# An antibody Fv against small ubiquitin-related modifier

The starting design was an antibody Fv that sat across the strands and neighboring loops of small ubiquitin-related modifier (SUMO). Its heavy chain covered a partly aromatic, partly charged surface, while its light chain faced an acidic patch.

Target sequence: VSICLFQEGVKTENDHINLKVAGQDGSVVQFKIKRHTPLSKLMKAYCERQGLSIRQIRFRFDGQPINETDTPAQLEMEDEDTIDVFQQQTGAPGSFLC

Starting design: VH: QVQLQESGPGLVKPSETLSLTCTVSGGSINNPEDAWGWIRQPPGKGLEWIGSIYVSGRTNYNPSLKSRVTISVDTSKNQFSLKMNSMTAADTAVYYCARRSFSYSSGSSGDGDGAFYYWGQGTLVTVSS VL: QSALTQPPSVSGAPGQRVAISCTGSSANGRKIHYVHWYQQLPRTAPKLLIYGNSNRASGVPDRFSGSQSGTSASLVITGLQPEDEADYFCQSTDRRLRAQVFGTGTKVTVL

Backbone model:
């Protein structure tokens, strides 16, 4: 199952990538995203699909937290890369809600 | 200091199941972002990652071994375990347990950006009749 | 699927510089990210030397350094000493498969 985070039109170049998000339950959700789109869009879409609050989970790419304004291009993400999701402790300071 | 120790039989008959346990001391299996892994090394050869488990129970396995490997965690005993079915002579190796940690987790301790910082001493498992 | 290729061996005289490459074998030329390096002395467990491409683990001498560019990473040992004779392995994550991959290993011989 793949979720497209942009409106598809006539494709004229390879400016999007497929990213996987691996959940704590072993599930994988795939997204298509343009390389310069903030990953916050992917994170919000994931939370909506899974019925989760971002306060409940953390997103990591290559072990590093993903910031709201990070883009696939800025993090040098490649096609079929995987983002990992981990359980956040309830009530942790500084959590961002979806 | 975190210490890891492998335990289990050193000899396994062909076609049988290997069962190993890694006991963790000096720290706890509690950080959801740490991965607890099994790595093996056939004599005179390189390192091969078998798989890892998180405290949540989520696992990742080497695709070439996935069909016969199960890794589990028991937080009450502070242990994680490896089962590997259908052992053959090719599976003779030193088996290591190790912890994979990220720089973000739990302050400065266990820093490593996804490296295996803590290793057990290894246990030789021989597959022979 | 992913493989990390290292030279089987390198050698140098004491005091010299040796470099060990770690190259991803993907036909796509995928970049290698967050490469880690381990030293393994005979009959011992691997010991972390370098993590996250270039950060030295605690207690590792300054003569060990790491770098990464594109599909390749490098471990450099300067001022080579007899105790550096060991096997060295790189390791990285295959981000498509969420699998850990170790390099093929390099034996460093001090002449």

Numbering is sequential along each chain. All structures and effects described here were computed, not measured.

## Heavy-chain Tyr54 to Gln and Phe102 to Tyr

Tyr54, in CDR-H2, lay against target Phe86, and Phe102, in CDR-H3, against target Gly63. With both replaced, computed binding went down sharply. The variant had no reliable pose. Losing one ring and adding a hydroxyl to another may have disturbed nonpolar packing.

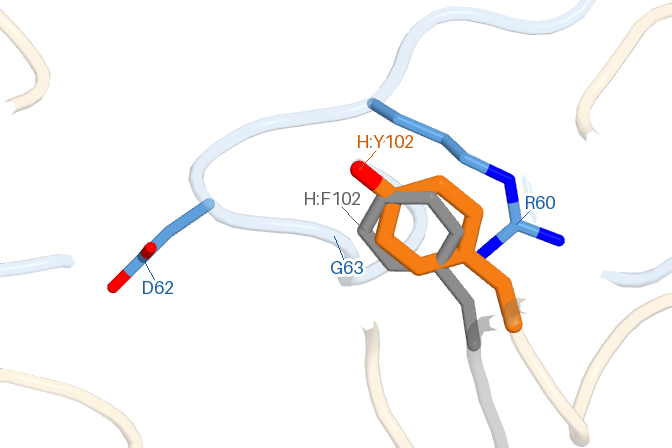
Heavy-chain Phe102 to Tyr near target Arg60, Asp62 and Gly63, with old side chains gray, new ones orange and target residues blue. These views use one predicted model apiece and draw its polar contacts as dashes; the discussion ignores those that don't recur across predictions.

## Light-chain Lys31 to Asn and Arg95 to Asn

Lys31, in CDR-L1, formed a salt bridge with target Glu76, and Arg95, in CDR-L3, with target Asp62, Glu78 and Asp81. Predicted binding was reduced. The placement became uncertain, plausibly because two positive charges had left the acidic patch.

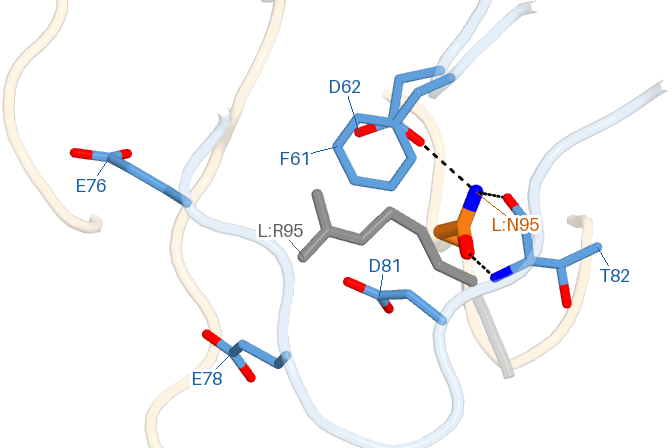
Light-chain Arg95 to Asn near target Asp62, Glu78 and Asp81.

## Heavy-chain Pro32 to Thr, Thr59 to Lys, Tyr104 to Asp and Ser105 to Gly

Pro32 grazed target Phe86 and Gln87, Tyr104 rested on target Pro65, and the other two made no lasting contact. Predicted affinity fell steeply. No dependable pose emerged, and these few contacts did not explain the loss.

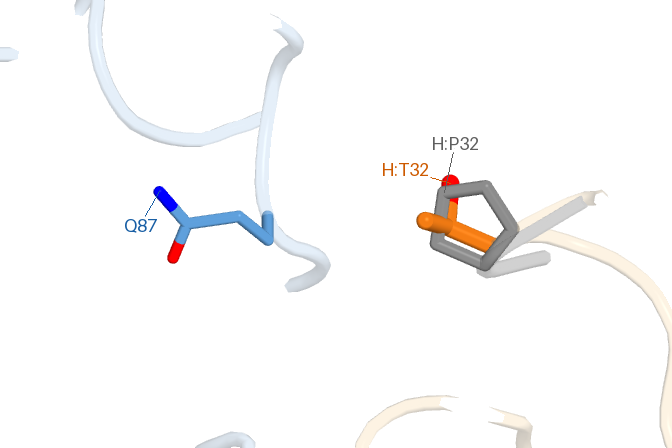
Heavy-chain Pro32 to Thr near target Gln87, overlaid on the earlier pose.

## Heavy-chain Ser56 to Glu and light-chain Arg95 to Ile

Ser56 hydrogen-bonded to target Gln24, while Arg95 held the acidic patch. The modelled interface deteriorated badly. The pose was unresolved, but adding an acid and removing a base probably suited this largely acidic site poorly.

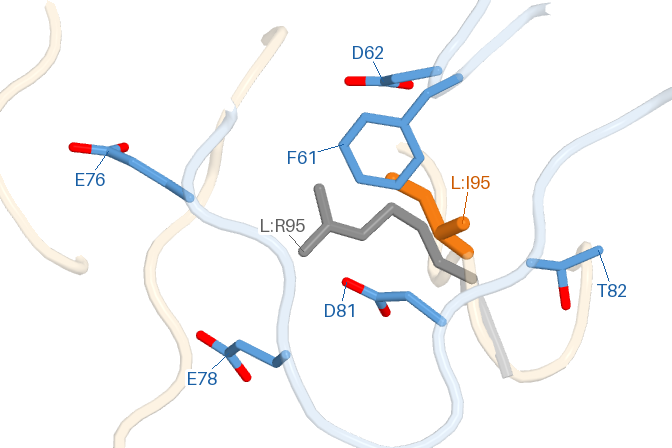
Light-chain Arg95 to Ile near target Phe61, Asp62 and Asp81.

## Heavy-chain Glu33 to Asp and Arg58 to Asn, light-chain His33 to Arg

Heavy-chain Glu33 and Arg58 paired with target Arg60 and Asp84, respectively, and His33 brushed target Asp62 and Glu76. The substitutions were predicted to impair binding severely. No trustworthy pose remained; shortening one salt-bridge partner and removing another may have been responsible.

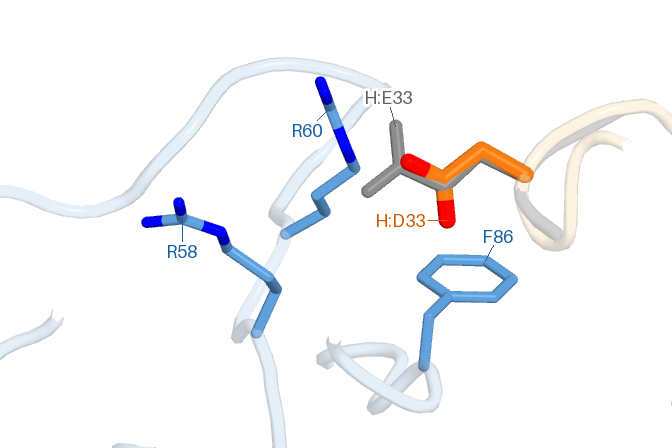
Heavy-chain Glu33 to Asp near target Arg58, Arg60 and Phe86, overlaid on the earlier pose.

## Heavy-chain Phe102 to Leu and light-chain Arg95 to Tyr

Phe102 touched target Gly63, and Arg95 lay against target Phe61 amid its acidic partners. Computed binding dropped a long way. The Fv could not be placed reliably, perhaps because nothing replaced the arginine's charge.

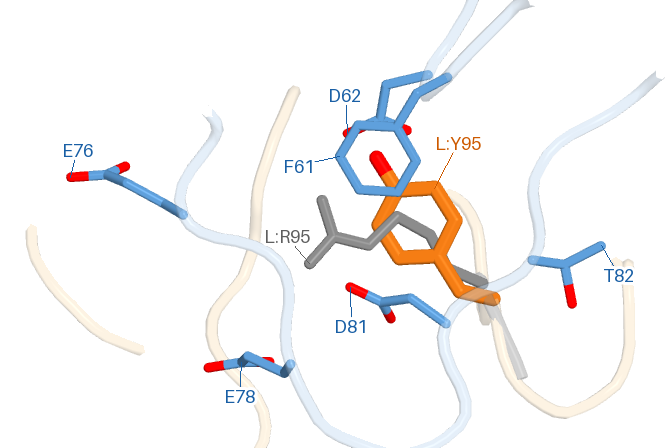
Light-chain Arg95 to Tyr near target Phe61, Asp62 and Asp81, overlaid on the earlier pose.

## Heavy-chain Pro32 to Ile and Ser56 to Phe, light-chain His33 to Arg and Arg95 to Ser

Pro32 and His33 only skimmed the target, Ser56 bonded to target Gln24, and Arg95 carried several salt bridges. Predicted binding improved, making this variant the current lead.

Heavy-chain Ile32 and Phe56 both packed against target Phe86. Light-chain Arg33 took over the bridges to target Asp62, Glu78 and Asp81, while Ser95 made a backbone hydrogen bond with target Thr82. Unlike the earlier replacements of Arg95, this one came with a substitute charge nearby, which probably mattered alongside the added packing.

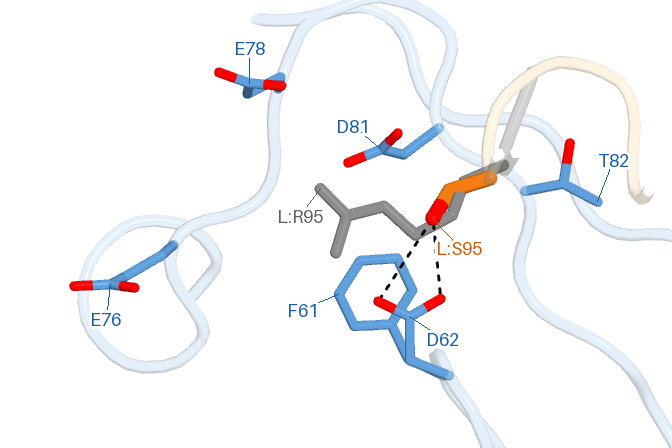
Light-chain Arg95 to Ser near target Phe61, Asp81 and Thr82.

## Heavy-chain Phe102 to Leu, light-chain Arg96 to Ser and Arg98 to Gln

Phe102 still met only target Gly63. Arg96 contacted target Asp79, Glu80 and Thr82, and Arg98 touched target Thr82 and paired with Asp84. Predicted affinity rose, and all three substitutions were carried forward.

Leu102 packed against target Arg60, Gly63 and Phe86, its backbone bonding to Arg60. Ser96 made a backbone bond to target Lys20, and Gln98 stayed on Thr82. Leucine's broader fit may have outweighed the lost salt bridges, including that from light-chain Arg33 to target Glu78.

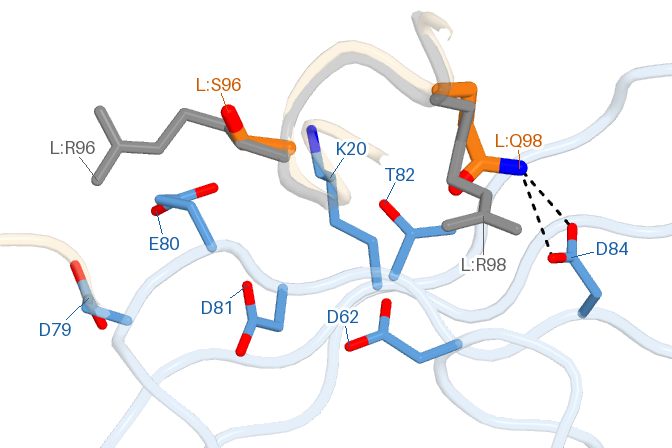
Light-chain Arg96 to Ser and Arg98 to Gln near target Lys20, Glu80, Thr82 and Asp84.

## Heavy-chain Phe56 to Ile, light-chain Lys31 to Leu and Arg33 to Leu

Phe56 covered target Gln24 and Phe86, and Lys31 paired with target Glu76. Arg33 now touched the acidic patch only lightly. The modelled interface deteriorated greatly. There was no credible pose, consistent with leucines being poor partners for carboxylates, though the lost ring could also have contributed.

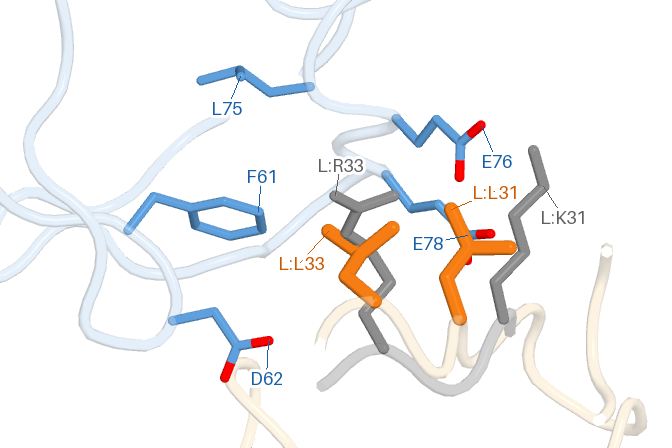
Light-chain Arg33 to Leu and Lys31 to Leu near target Asp62, Glu76 and Glu78.

## Heavy-chain Glu33 to Arg and Leu102 to Val, light-chain Arg30 to Asp and Tyr34 to Arg

Glu33 bridged target Arg58 and Arg60, where Leu102 also packed. Arg30 bridged target Glu78 and Asp81, and Tyr34 lay on target Asp62 and Gln64. Predicted binding was drastically reduced. The pose was undefined, and both charge reversals would be expected to turn attraction into repulsion.

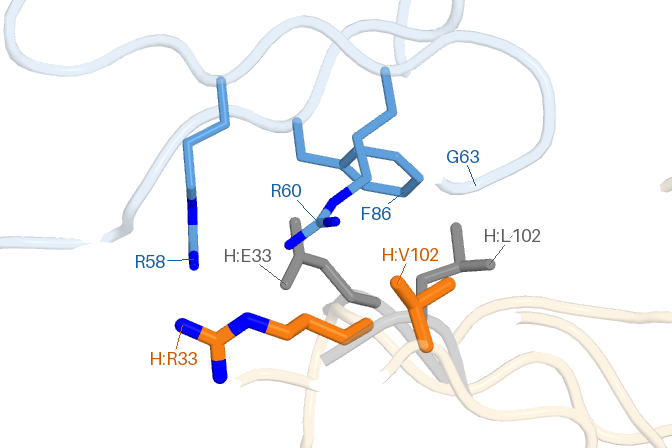
Heavy-chain Glu33 to Arg and Leu102 to Val near target Arg58, Arg60 and Phe86, overlaid on the earlier pose.

## Heavy-chain Leu102 to Phe, light-chain Arg33 to His and Gln98 to Arg

Leu102 spanned target Arg60, Gly63 and Phe86, Arg33 skirted the acidic patch, and Gln98 touched target Thr82. Computed binding went far down with these reversions.

Phe102 retained only Gly63, His33 met target Phe61 and Glu76, and Arg98 touched target Ala22 and Thr82. Reduced heavy-chain packing probably hurt, as may having arginine at neither light-chain position 33 nor 95.

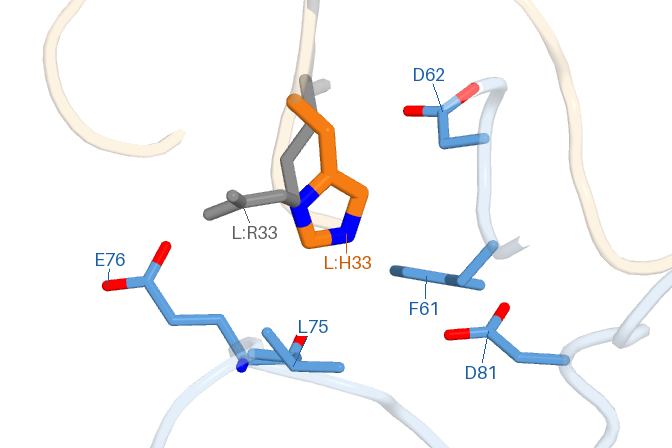
Light-chain Arg33 to His near target Phe61, Asp62 and Glu76.

## Heavy-chain Tyr104 to Arg and light-chain Ser96 to Arg

Tyr104 no longer had a persistent contact, while Ser96 touched target Lys20 and Glu80. The pair was predicted to improve binding and gave the new current lead.

Arg104 also lacked a stable partner, Arg96 kept the serine's contacts, and light-chain Ser95 regained a backbone bond with target Thr82. The contacts explained little; extra positive charge near an acidic surface may have helped.

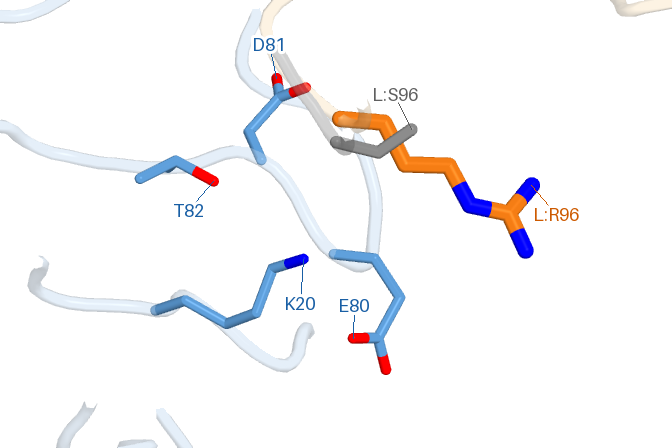
Light-chain Ser96 to Arg near target Lys20 and Glu80.

## Heavy-chain Phe56 to Tyr and Leu102 to Val, light-chain Arg96 to Tyr

Phe56 and Leu102 both lay against target Phe86, and Arg96 contacted target Lys20 and Glu80. Predicted affinity fell.

Tyr56 preserved its packing, but Val102 no longer reached Phe86 and Tyr96 lost the bond to Lys20. The shorter valine or the missing charge could account for the decline.

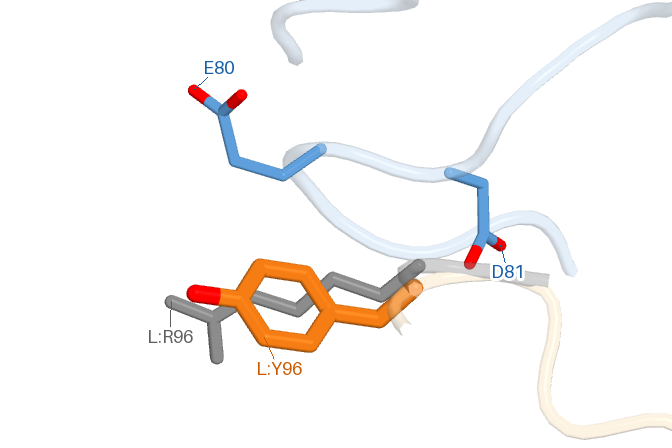
Light-chain Arg96 to Tyr near target Glu80 and Asp81.

## Heavy-chain Glu33 to Lys, light-chain Thr93 to Ser and Arg96 to Asn

Glu33 paired with target Arg58 and Arg60, Thr93 grazed target Asp62, and Arg96 rested on target Glu80. Computed binding went down heavily. No convincing pose was found, and lysine facing two arginines was the likeliest cause.

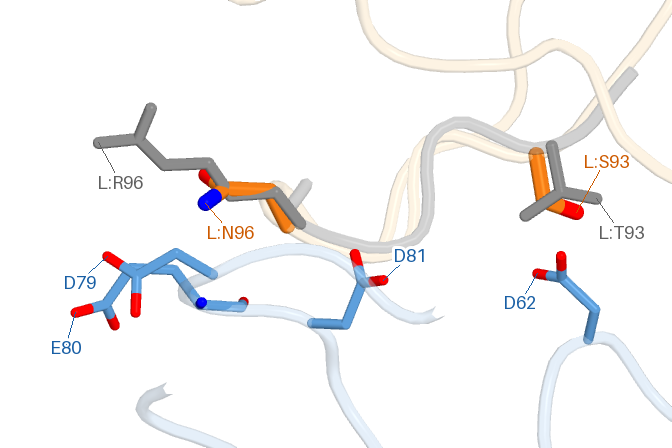
Light-chain Arg96 to Asn and Thr93 to Ser near target Asp62 and Glu80.

## Heavy-chain Phe56 to Ser and Ser103 to Tyr, light-chain Ser95 to Arg and Gln98 to Arg

Phe56 packed against target Gln24 and Phe86, and Ser103 brushed target Arg60. Ser95 and Gln98 hydrogen-bonded to target Thr82 and Asp84, respectively. The modelled interface deteriorated markedly.

Arg95 and Arg98 formed salt bridges, but the bonds to Thr82 disappeared, Ser56 missed Phe86, and Tyr103 made only glancing contacts. The added ion pairs apparently could not repay those losses.

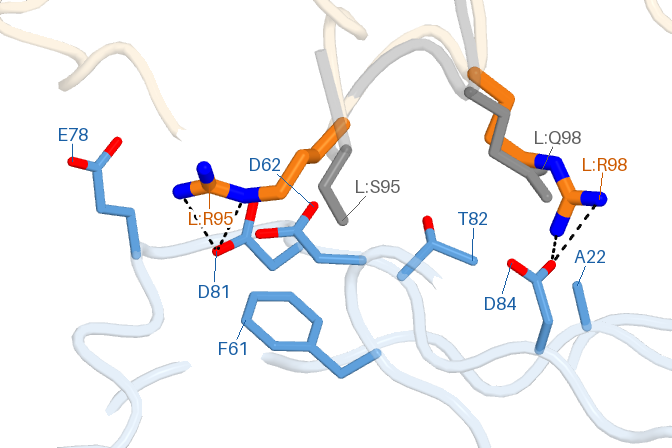
Light-chain Ser95 to Arg and Gln98 to Arg near target Glu78, Asp81, Thr82 and Asp84.

## Heavy-chain Glu33 to Asp, Arg58 to Ser and Leu102 to Phe

Glu33 and Leu102 both touched target Arg60 and Phe86. Heavy-chain Arg58 bridged target Asp84 and bonded to the backbone of target Ala22 and Gly23. Predicted binding was much reduced.

Asp33 kept its salt bridges, but neither it nor Phe102 packed against Phe86, and Ser58 met only target Gln24. Losing both that packing and the arginine's network probably explained the drop.

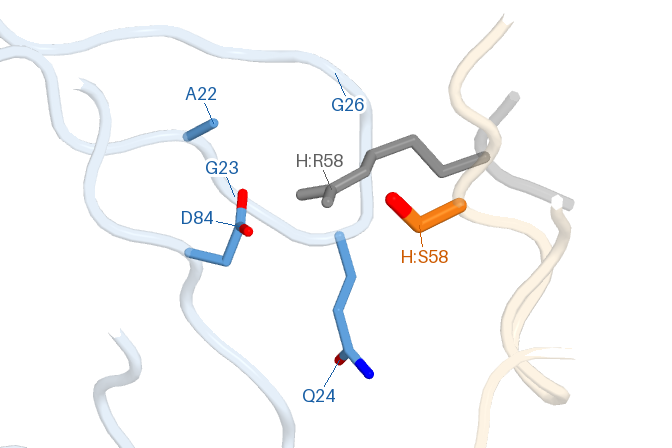
Heavy-chain Arg58 to Ser near target Ala22, Gly23, Gln24 and Asp84.

## The final design and what the target wants

The best design was the lead that gained heavy-chain Arg104. It also carried heavy-chain Ile32, Phe56 and Leu102 and light-chain Arg33, Ser95 and Gln98, with Arg96 restored. Predicted binding was greatly improved over the start, although confidence in the interface was moderate.

Final design: VH: QVQLQESGPGLVKPSETLSLTCTVSGGSINNIEDAWGWIRQPPGKGLEWIGSIYVFGRTNYNPSLKSRVTISVDTSKNQFSLKMNSMTAADTAVYYCARRSLSRSSGSSGDGDGAFYYWGQGTLVTVSS VL: QSALTQPPSVSGAPGQRVAISCTGSSANGRKIRYVHWYQQLPRTAPKLLIYGNSNRASGVPDRFSGSQSGTSASLVITGLQPEDEADYFCQSTDSRLQAQVFGTGTKVTVL

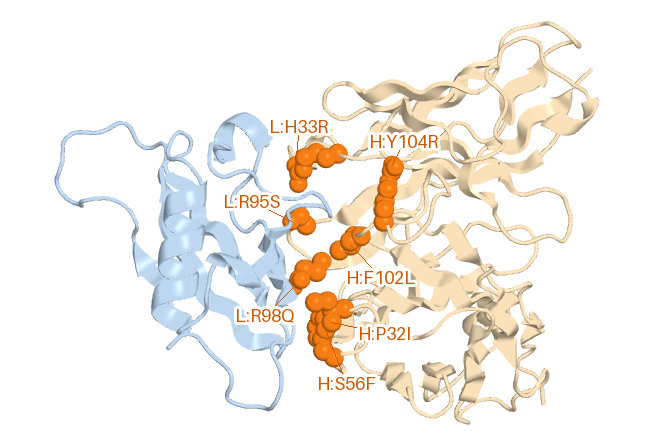
The final complex, with the target pale blue, the binder pale orange and side chains differing from the start as orange spheres.

Substitutions always came in groups, so individual roles remained inferences. The predictions favored hydrophobic packing around target Phe86 from heavy-chain Ile32, Tyr54, Phe56 and Leu102. They also favored an acid, heavy-chain Glu33, opposite target Arg58 and Arg60, and a long base, heavy-chain Arg58, reaching target Asp84.

Against target Asp62, Glu76, Glu78 and Asp81, they favored positive charge from light-chain Arg30, Lys31 and Arg33. Small, polar light-chain Ser95 suited target Thr82 once Arg33 was present, with Arg96 beside target Glu80 and Gln98 bonding to target Asp84. The changes to avoid, by these predictions, were reversing paired charges, removing bases from the acidic patch without replacement, and giving up packing on Phe86.